Researcher: How does an antibody hold a surface where greasy side chains lie beside glutamates, which are costly to bury without polar partners? That is the problem on this YCII-related domain-containing protein from Actinomycetota.

The target sequence is: MPQFAVLIYDKEIPFEEFPPEILAGHEAVEGKVDGAGAKIVTAYATQPSATARTVRGDKVSEGPFQSGKSQLTGVFVIEARDIDHAAEVAGFVPIMDGAVEVRPLLGEE

The starting Fv is: VH: QITLKESGPTLVKPTQTLTLTCTVSGFALIPLLDNWIRQPPGKALEWLGVIFQGGGTYYNAAFMSRLTITKDNSKNQVVLTMNNMDPVDTATYYCARSLRRKGSSILMYWGQGTLVTVSS VL: DIQMTQSPSSLSASVGDRVTITCKASQDISKGLAWYQQKPGKAPKLLIYDATILRTGVPDRFSGSGYGTDFTFTISSLQPEDIATYFCQQGYSYPLTFGQGTKLEIK

The predicted pose of the binder on its target:
Amino acid sequence: MPQFAVLIYDKEIPFEEFPPEILAGHEAVEGKVDGAGAKIVTAYATQPSATARTVRGDKVSEGPFQSGKSQLTGVFVIEARDIDHAAEVAGFVPIMDGAVEVRPLLGEE
Amino acid sequence: QITLKESGPTLVKPTQTLTLTCTVSGFALIPLLDNWIRQPPGKALEWLGVIFQGGGTYYNAAFMSRLTITKDNSKNQVVLTMNNMDPVDTATYYCARSLRRKGSSILMYWGQGTLVTVSS
Amino acid sequence: DIQMTQSPSSLSASVGDRVTITCKASQDISKGLAWYQQKPGKAPKLLIYDATILRTGVPDRFSGSGYGTDFTFTISSLQPEDIATYFCQQGYSYPLTFGQGTKLEIK
């Protein structure tokens, strides 16, 4: 099956303040992905965007590349049948105030 | 589903060093910390320590002189080392993952446990 | 260290009974209390966190209440599958500490 990047952009709150339904949603994501016939290849959550360094040529600045209320908070790589299937699966990711972006990986061939 | 599995079961002789490995599988996008807990037969659970994402540790003072927790993120493994084992250390040992929430830690995921017997 | 005192240490009840277990902290832990079920030969299972919040998938016959030092765990209508040891855990400060447990049996 082809692979897709799943990019999670959401509002940032301390993890200890996650609403119970968001916490339960994260617990359920892998099971829902498997149940839909897709597979998580890898997944990472990042530290807060304030911890980032942005590098442009030889310049390094503190903070994220783009400012805003929604920030990159996590990344999956998934296997799915096609982009429409991958988008369905990305909908299992719980979001407080943001979006999930799905892109095919630049792949074989 | 996050799952945890401890190595073992293990028989050690008094004064020997115990090494247990916890292997973690599954994915969740929540910040989980790795803990070791033990349960002597018929007794209450005893929390041993935690390792934070940055590699810092916090140990129960009762065990800290002989306890080391380390982590290998490339293998998704958490290792407990406990020196100078004694028969009173006979217990079921659990790895568990905690989440800190609203100023409190909860132990959300537990391994099945492994029996460690310390005997001549 | 925060000591957790749990009572009773054992309890025998009939199917359908209301069961109540209490847990007392040696100092104020706000709502930093969790309740666990441990069936014989099995790892503990988290039922309730933040004193009152049911973990997803836990039957609603289980409930928790309390704040500060005095906490209560209730099974509203005991079922046969509820045979287990139940214990509280404070997570307010390290070291994490546990109640000694309540062994629940069916008559």

Modeller: All structures and outcomes here are predictions of interface quality, untested by experiment. The site combines a helix bearing Leu23, His26, Glu27 and Glu30, strands including Ile40 to Ala45, and a loop from Phe15 to Phe18. Antibody residues are marked HC for heavy chain or LC for light chain, numbered sequentially along each; unmarked residues are the target's. Each step is compared with the parent, the best design so far.

Researcher: What do HC Arg100Tyr and HC Met108Phe do together?

Modeller: The modelled interface deteriorates sharply. In CDR-H3, HC Met108 rests against Leu23 and Glu27, while HC Arg100 only grazes Phe15 and Glu16. The variant cannot be placed reliably. A rigid ring may not fit where flexible methionine does, but either change could be responsible.

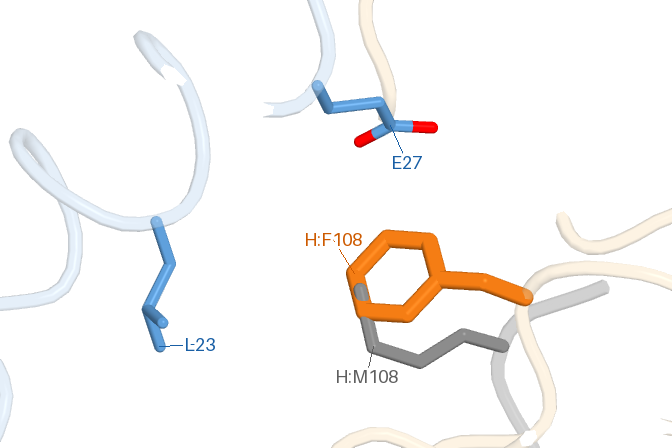
HC Met108Phe beside Leu23 and Glu27, with the old side chain gray, the new one orange and target residues blue. Dashes in these pictures mark polar contacts in a single prediction; only those that persist from model to model count as bonds in the text.

Researcher: And HC Tyr109His?

Modeller: That brings a large deterioration. HC Tyr109, in CDR-H3, lies against Glu27 and hydrogen-bonds to it. With histidine the docking is uncertain, perhaps because the shorter side chain cannot reach the glutamate.

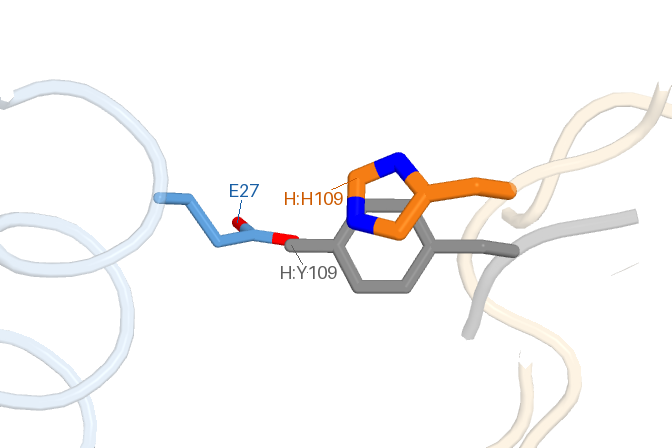
HC Tyr109His beside Glu27.

Researcher: What about HC Leu29Ser with LC Arg55Lys?

Modeller: The modelled interface deteriorates badly, leaving no dependable pose. HC Leu29 in CDR-H1 nestles against Ala43, Tyr44, Ala45 and Phe76, and LC Arg55 in CDR-L2 forms a salt bridge with Glu27. Serine gives up nonpolar surface and lysine reshapes the charged group, but their effects cannot be separated here.

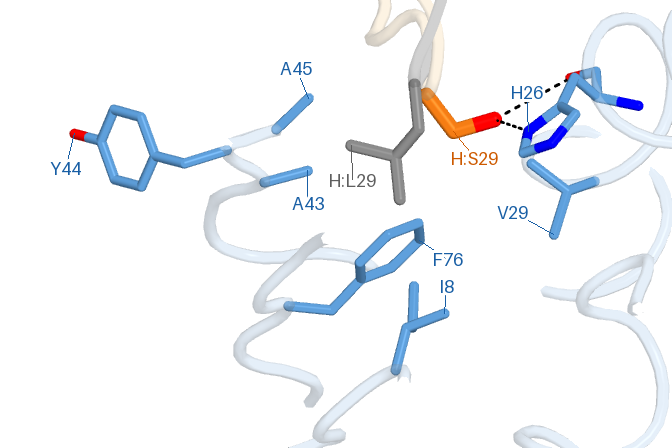
HC Leu29Ser among target residues including Ala43, Tyr44, Ala45 and Phe76.

Researcher: How do HC Pro31Phe and LC Tyr49Ser fare?

Modeller: Together they cause a severe deterioration. HC Pro31 in CDR-H1 sits against Phe15, and framework LC Tyr49 brushes Pro20 and Leu23. No convincing complex emerges. Losing either proline's rigidity or tyrosine's bulk might disturb the loops.

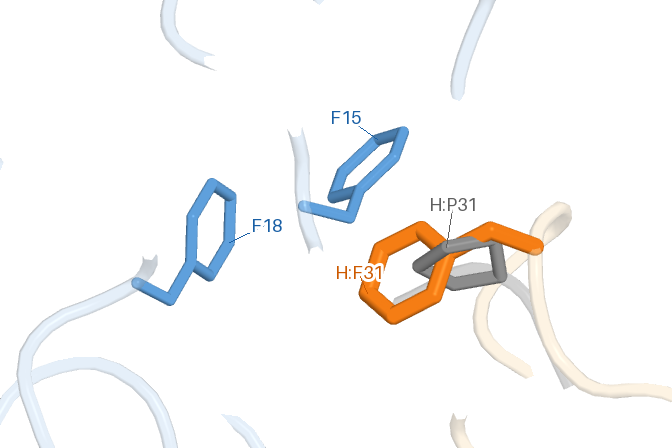
HC Pro31Phe near Phe15 and Phe18, with the variant laid onto the parent's pose.

Researcher: What does LC Ala51Thr do?

Modeller: The modelled interface is about the same, so the parent stays. Neither side chain at this CDR-L2 position keeps contact with the target. LC Thr56 loses its contact with Ala24, at no apparent cost.

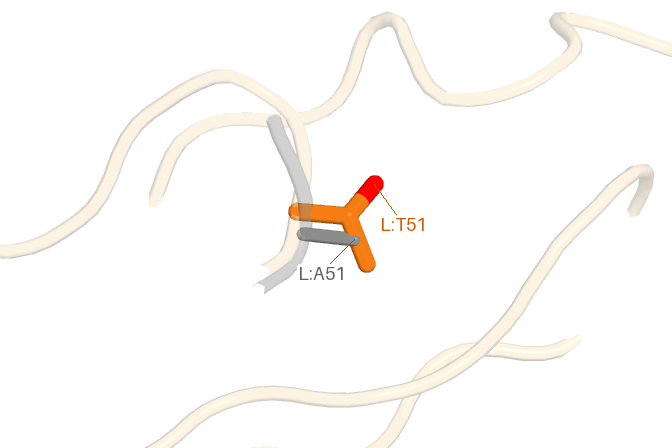
LC Ala51Thr, with no target residue close enough to draw.

Researcher: And HC Gln53Leu?

Modeller: Quality holds level, and the change is not kept. This CDR-H2 glutamine only skims Gln47, and leucine finds no steady partner, suggesting a peripheral position.

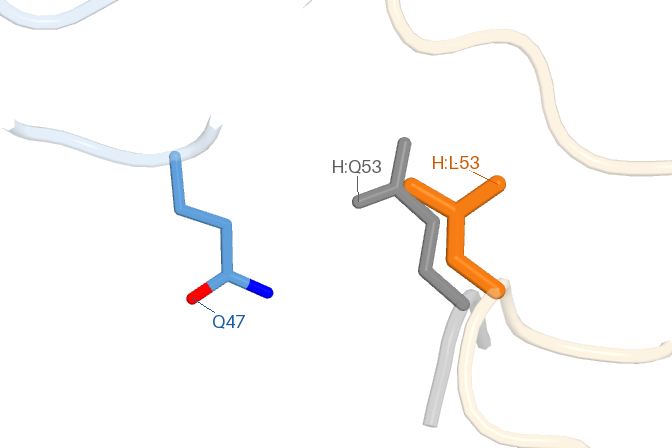
HC Gln53Leu near Gln47.

Researcher: What about HC Leu29Asp with HC Tyr109Asp?

Modeller: The modelled interface deteriorates greatly, with no trustworthy placement. In the parent's arrangement, one carboxylate would face the nonpolar patch around Phe76 and the other the like charge of Glu27. Either could plausibly do harm.

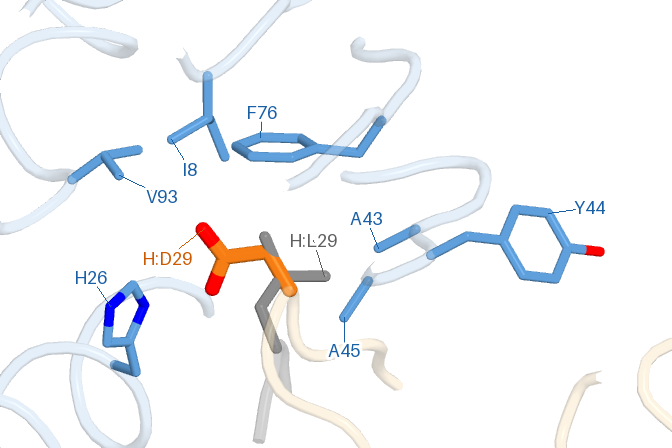
HC Leu29Asp among target residues including Ala43, Tyr44, Ala45 and Phe76.

Researcher: What follows from HC Leu99Val?

Modeller: A steep deterioration follows. HC Leu99 in CDR-H3 makes hydrophobic contact with Leu23, whereas the valine variant has no settled pose. Valine is shorter and branches nearer the backbone, so reach or loop shape may matter.

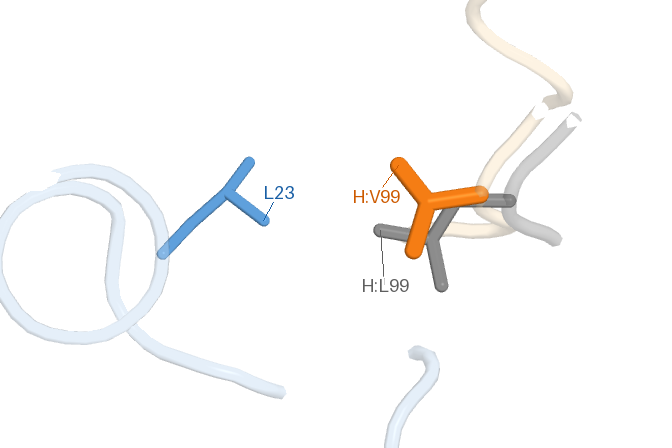
HC Leu99Val beside Leu23.

Researcher: And LC Arg55Ser?

Modeller: The modelled interface deteriorates heavily, and the docking becomes doubtful. Short, neutral serine cannot replace the salt bridge to Glu27, which may leave that charge poorly compensated.

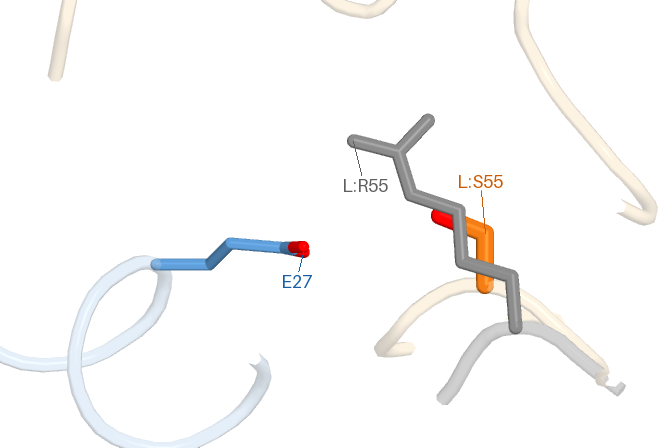
LC Arg55Ser beside Glu27.

Researcher: How about LC Arg55Pro?

Modeller: Again the deterioration is large and the pose unresolved. Proline may strain the backbone, but the simplest inference is what it shares with serine: no positive charge for Glu27.

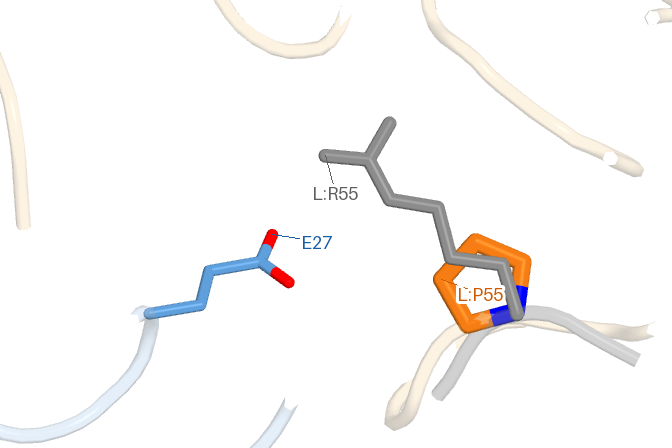
LC Arg55Pro beside Glu27.

Researcher: What does HC Arg101Lys do?

Modeller: It makes the modelled interface deteriorate sharply. HC Arg101 in CDR-H3 hydrogen-bonds to the backbone of Phe18, and the lysine variant has no reliable placement. Since the charge is preserved, arginine's reach or its flat array of donors probably matters.

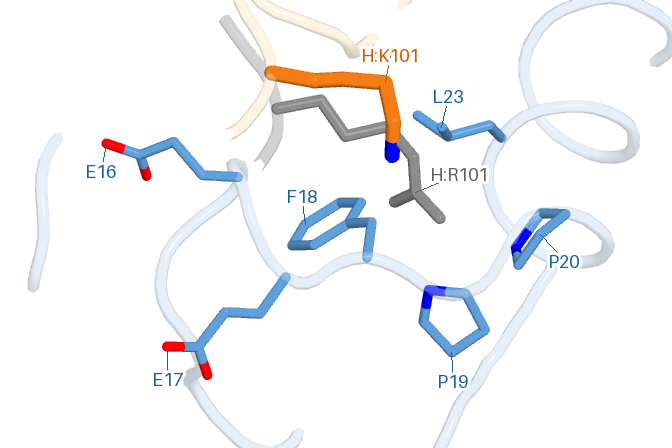
HC Arg101Lys near Glu16 through Pro20 and Leu23.

Researcher: And HC Leu29Asn?

Modeller: The modelled interface deteriorates. Asparagine is close to leucine in size, but its amide is presumably a poor match for Ala43, Tyr44, Ala45 and Phe76. The pose is too uncertain to assign new contacts.

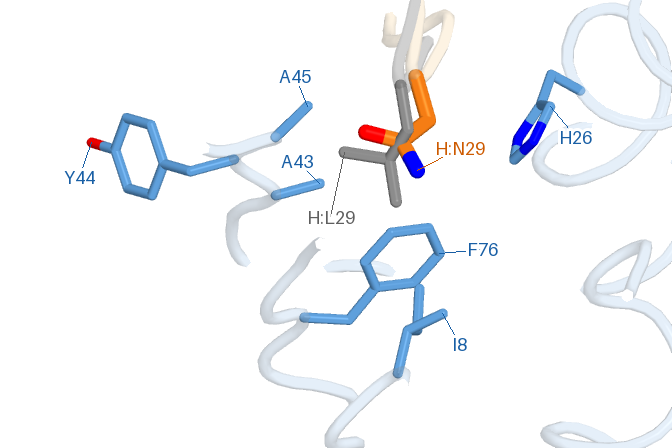
HC Leu29Asn among target residues including Ala43, Tyr44, Ala45 and Phe76.

Researcher: What about HC Phe27His with HC Ala28Ser?

Modeller: The modelled interface improves, and this CDR-H1 variant becomes the parent. HC Phe27 lies on Ile40, Thr42 and Ala43, with its backbone hydrogen-bonded to Glu30. Histidine keeps that bond, lies against Glu30, Ile40, Val41 and Thr42, and adds hydrogen bonds to Glu30 and the Val41 backbone. HC Ser28 only grazes His26 and Ala43, while HC Leu29 gains contact with His26. The polar ring is a plausible cause, though this step does not isolate it.

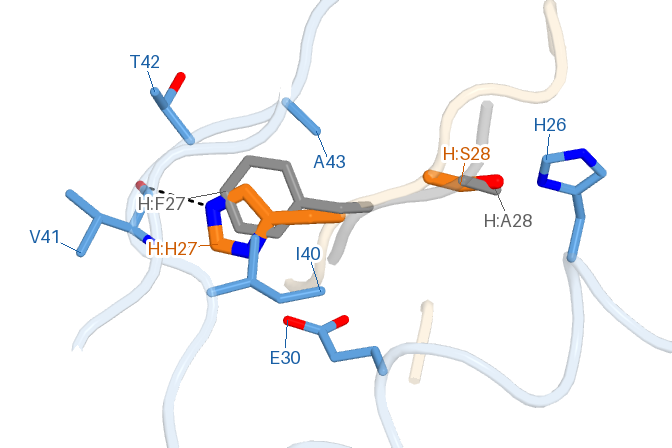
HC Phe27His and HC Ala28Ser near His26, Glu30 and Ile40 through Ala43.

Researcher: And HC Arg100Lys?

Modeller: That gives an improvement and is carried forward. Arginine brushes Glu16, and lysine touches Phe15 and Glu16 just as lightly. Nearby HC Lys102 gains a salt bridge with Glu17, so the benefit may be indirect, through how CDR-H3 sits.

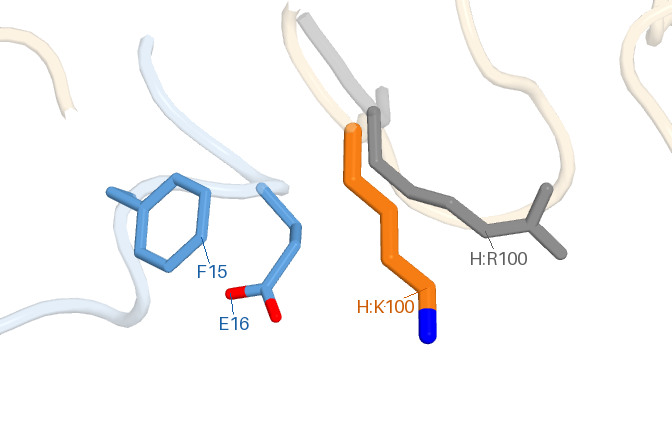
HC Arg100Lys near Phe15 and Glu16.

Researcher: What does HC Ser28Thr do?

Modeller: With threonine the modelled interface improves, making this the parent. Serine skims Ala43, and threonine skims both Ala43 and His26. HC Ile30 gains contact with Glu27, while HC His27 stops leaning on Glu30 but keeps its hydrogen bonds. Branching may steady the loop; the direct contacts do not explain the gain.

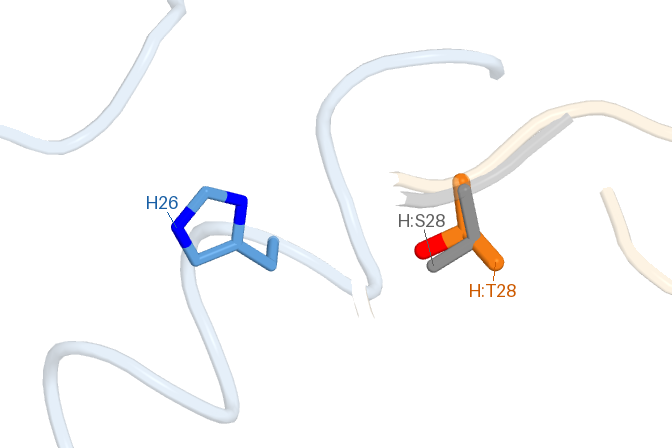
HC Ser28Thr near His26.

Researcher: And HC His27Phe?

Modeller: The modelled interface deteriorates, so histidine stays. Phenylalanine covers Glu30 and Ile40 through Ala43 and retains the bond from its own backbone, but loses the ring's hydrogen bonds to Glu30 and Val41. This isolates the position and suggests that those bonds outweigh broader packing.

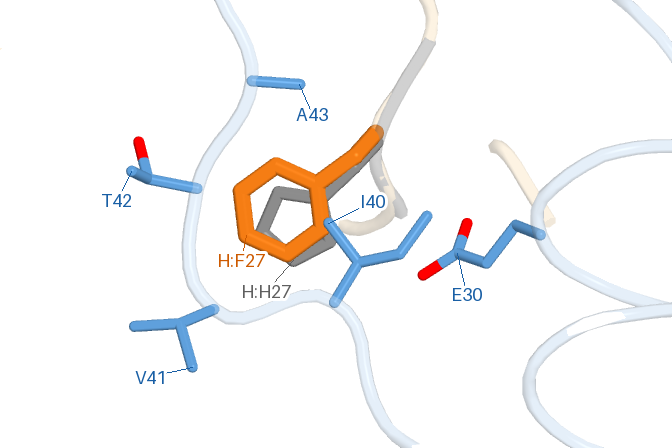
HC His27Phe near Glu30 and Ile40 through Ala43.

Researcher: How does HC Ile30Tyr fare?

Modeller: It brings a deterioration and is dropped. Isoleucine in CDR-H1 spans Leu23, His26 and Glu27, whereas tyrosine keeps only His26. HC Leu29 gains contact with Ile8, apparently too little to compensate. The larger ring probably fits this helix face less well.

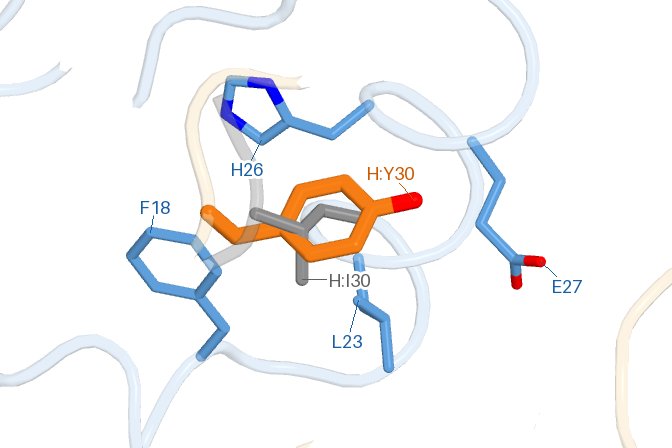
HC Ile30Tyr near Phe18, Leu23, His26 and Glu27.

Researcher: Which design ranks best overall?

Modeller: The one carrying HC Phe27His, HC Ala28Thr and HC Arg100Lys. Its modelled interface is confident and greatly improved over the start. In this complex, HC Lys102 rests against Glu16 and Glu17 and makes a backbone-to-backbone hydrogen bond with Glu16, so its salt bridge is not a constant feature.

Its sequence is: VH: QITLKESGPTLVKPTQTLTLTCTVSGHTLIPLLDNWIRQPPGKALEWLGVIFQGGGTYYNAAFMSRLTITKDNSKNQVVLTMNNMDPVDTATYYCARSLKRKGSSILMYWGQGTLVTVSS VL: DIQMTQSPSSLSASVGDRVTITCKASQDISKGLAWYQQKPGKAPKLLIYDATILRTGVPDRFSGSGYGTDFTFTISSLQPEDIATYFCQQGYSYPLTFGQGTKLEIK

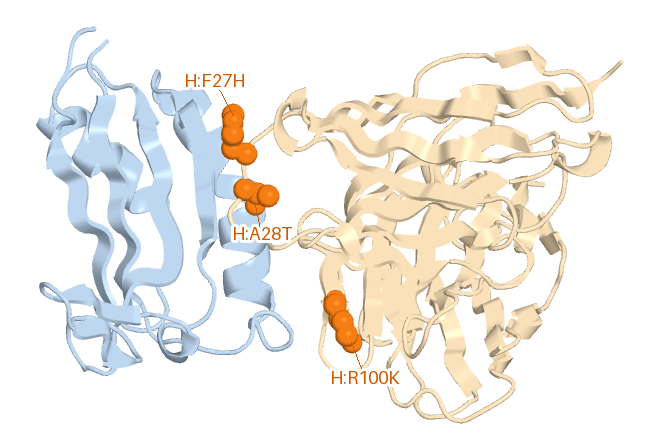
The whole final complex, with the target pale blue, the binder pale orange and side chains that differ from the start as orange spheres.

Researcher: What does this target want from a binder?

Modeller: The predictions favor closely fitted nonpolar side chains alongside specific polar partners. The nonpolar set includes HC Leu29 on the strands and HC Ile30 and HC Leu99 around Leu23. HC Pro31 and HC Met108 also make contact, though their only evidence from changes comes in pairs. For polar partners, the predictions prefer HC His27 at Glu30 and the Val41 backbone, HC Tyr109 and LC Arg55 at Glu27, and HC Arg101 at the Phe18 backbone. HC Thr28 and HC Lys100 seem to help indirectly from the rim.

They argue against polar replacements for HC Leu29, a bulky ring in place of HC Ile30, and removing the positive charge beside Glu27. Even conservative changes are disfavored at HC Leu99 and HC Arg101, where reach and shape appear to matter as well as chemical class.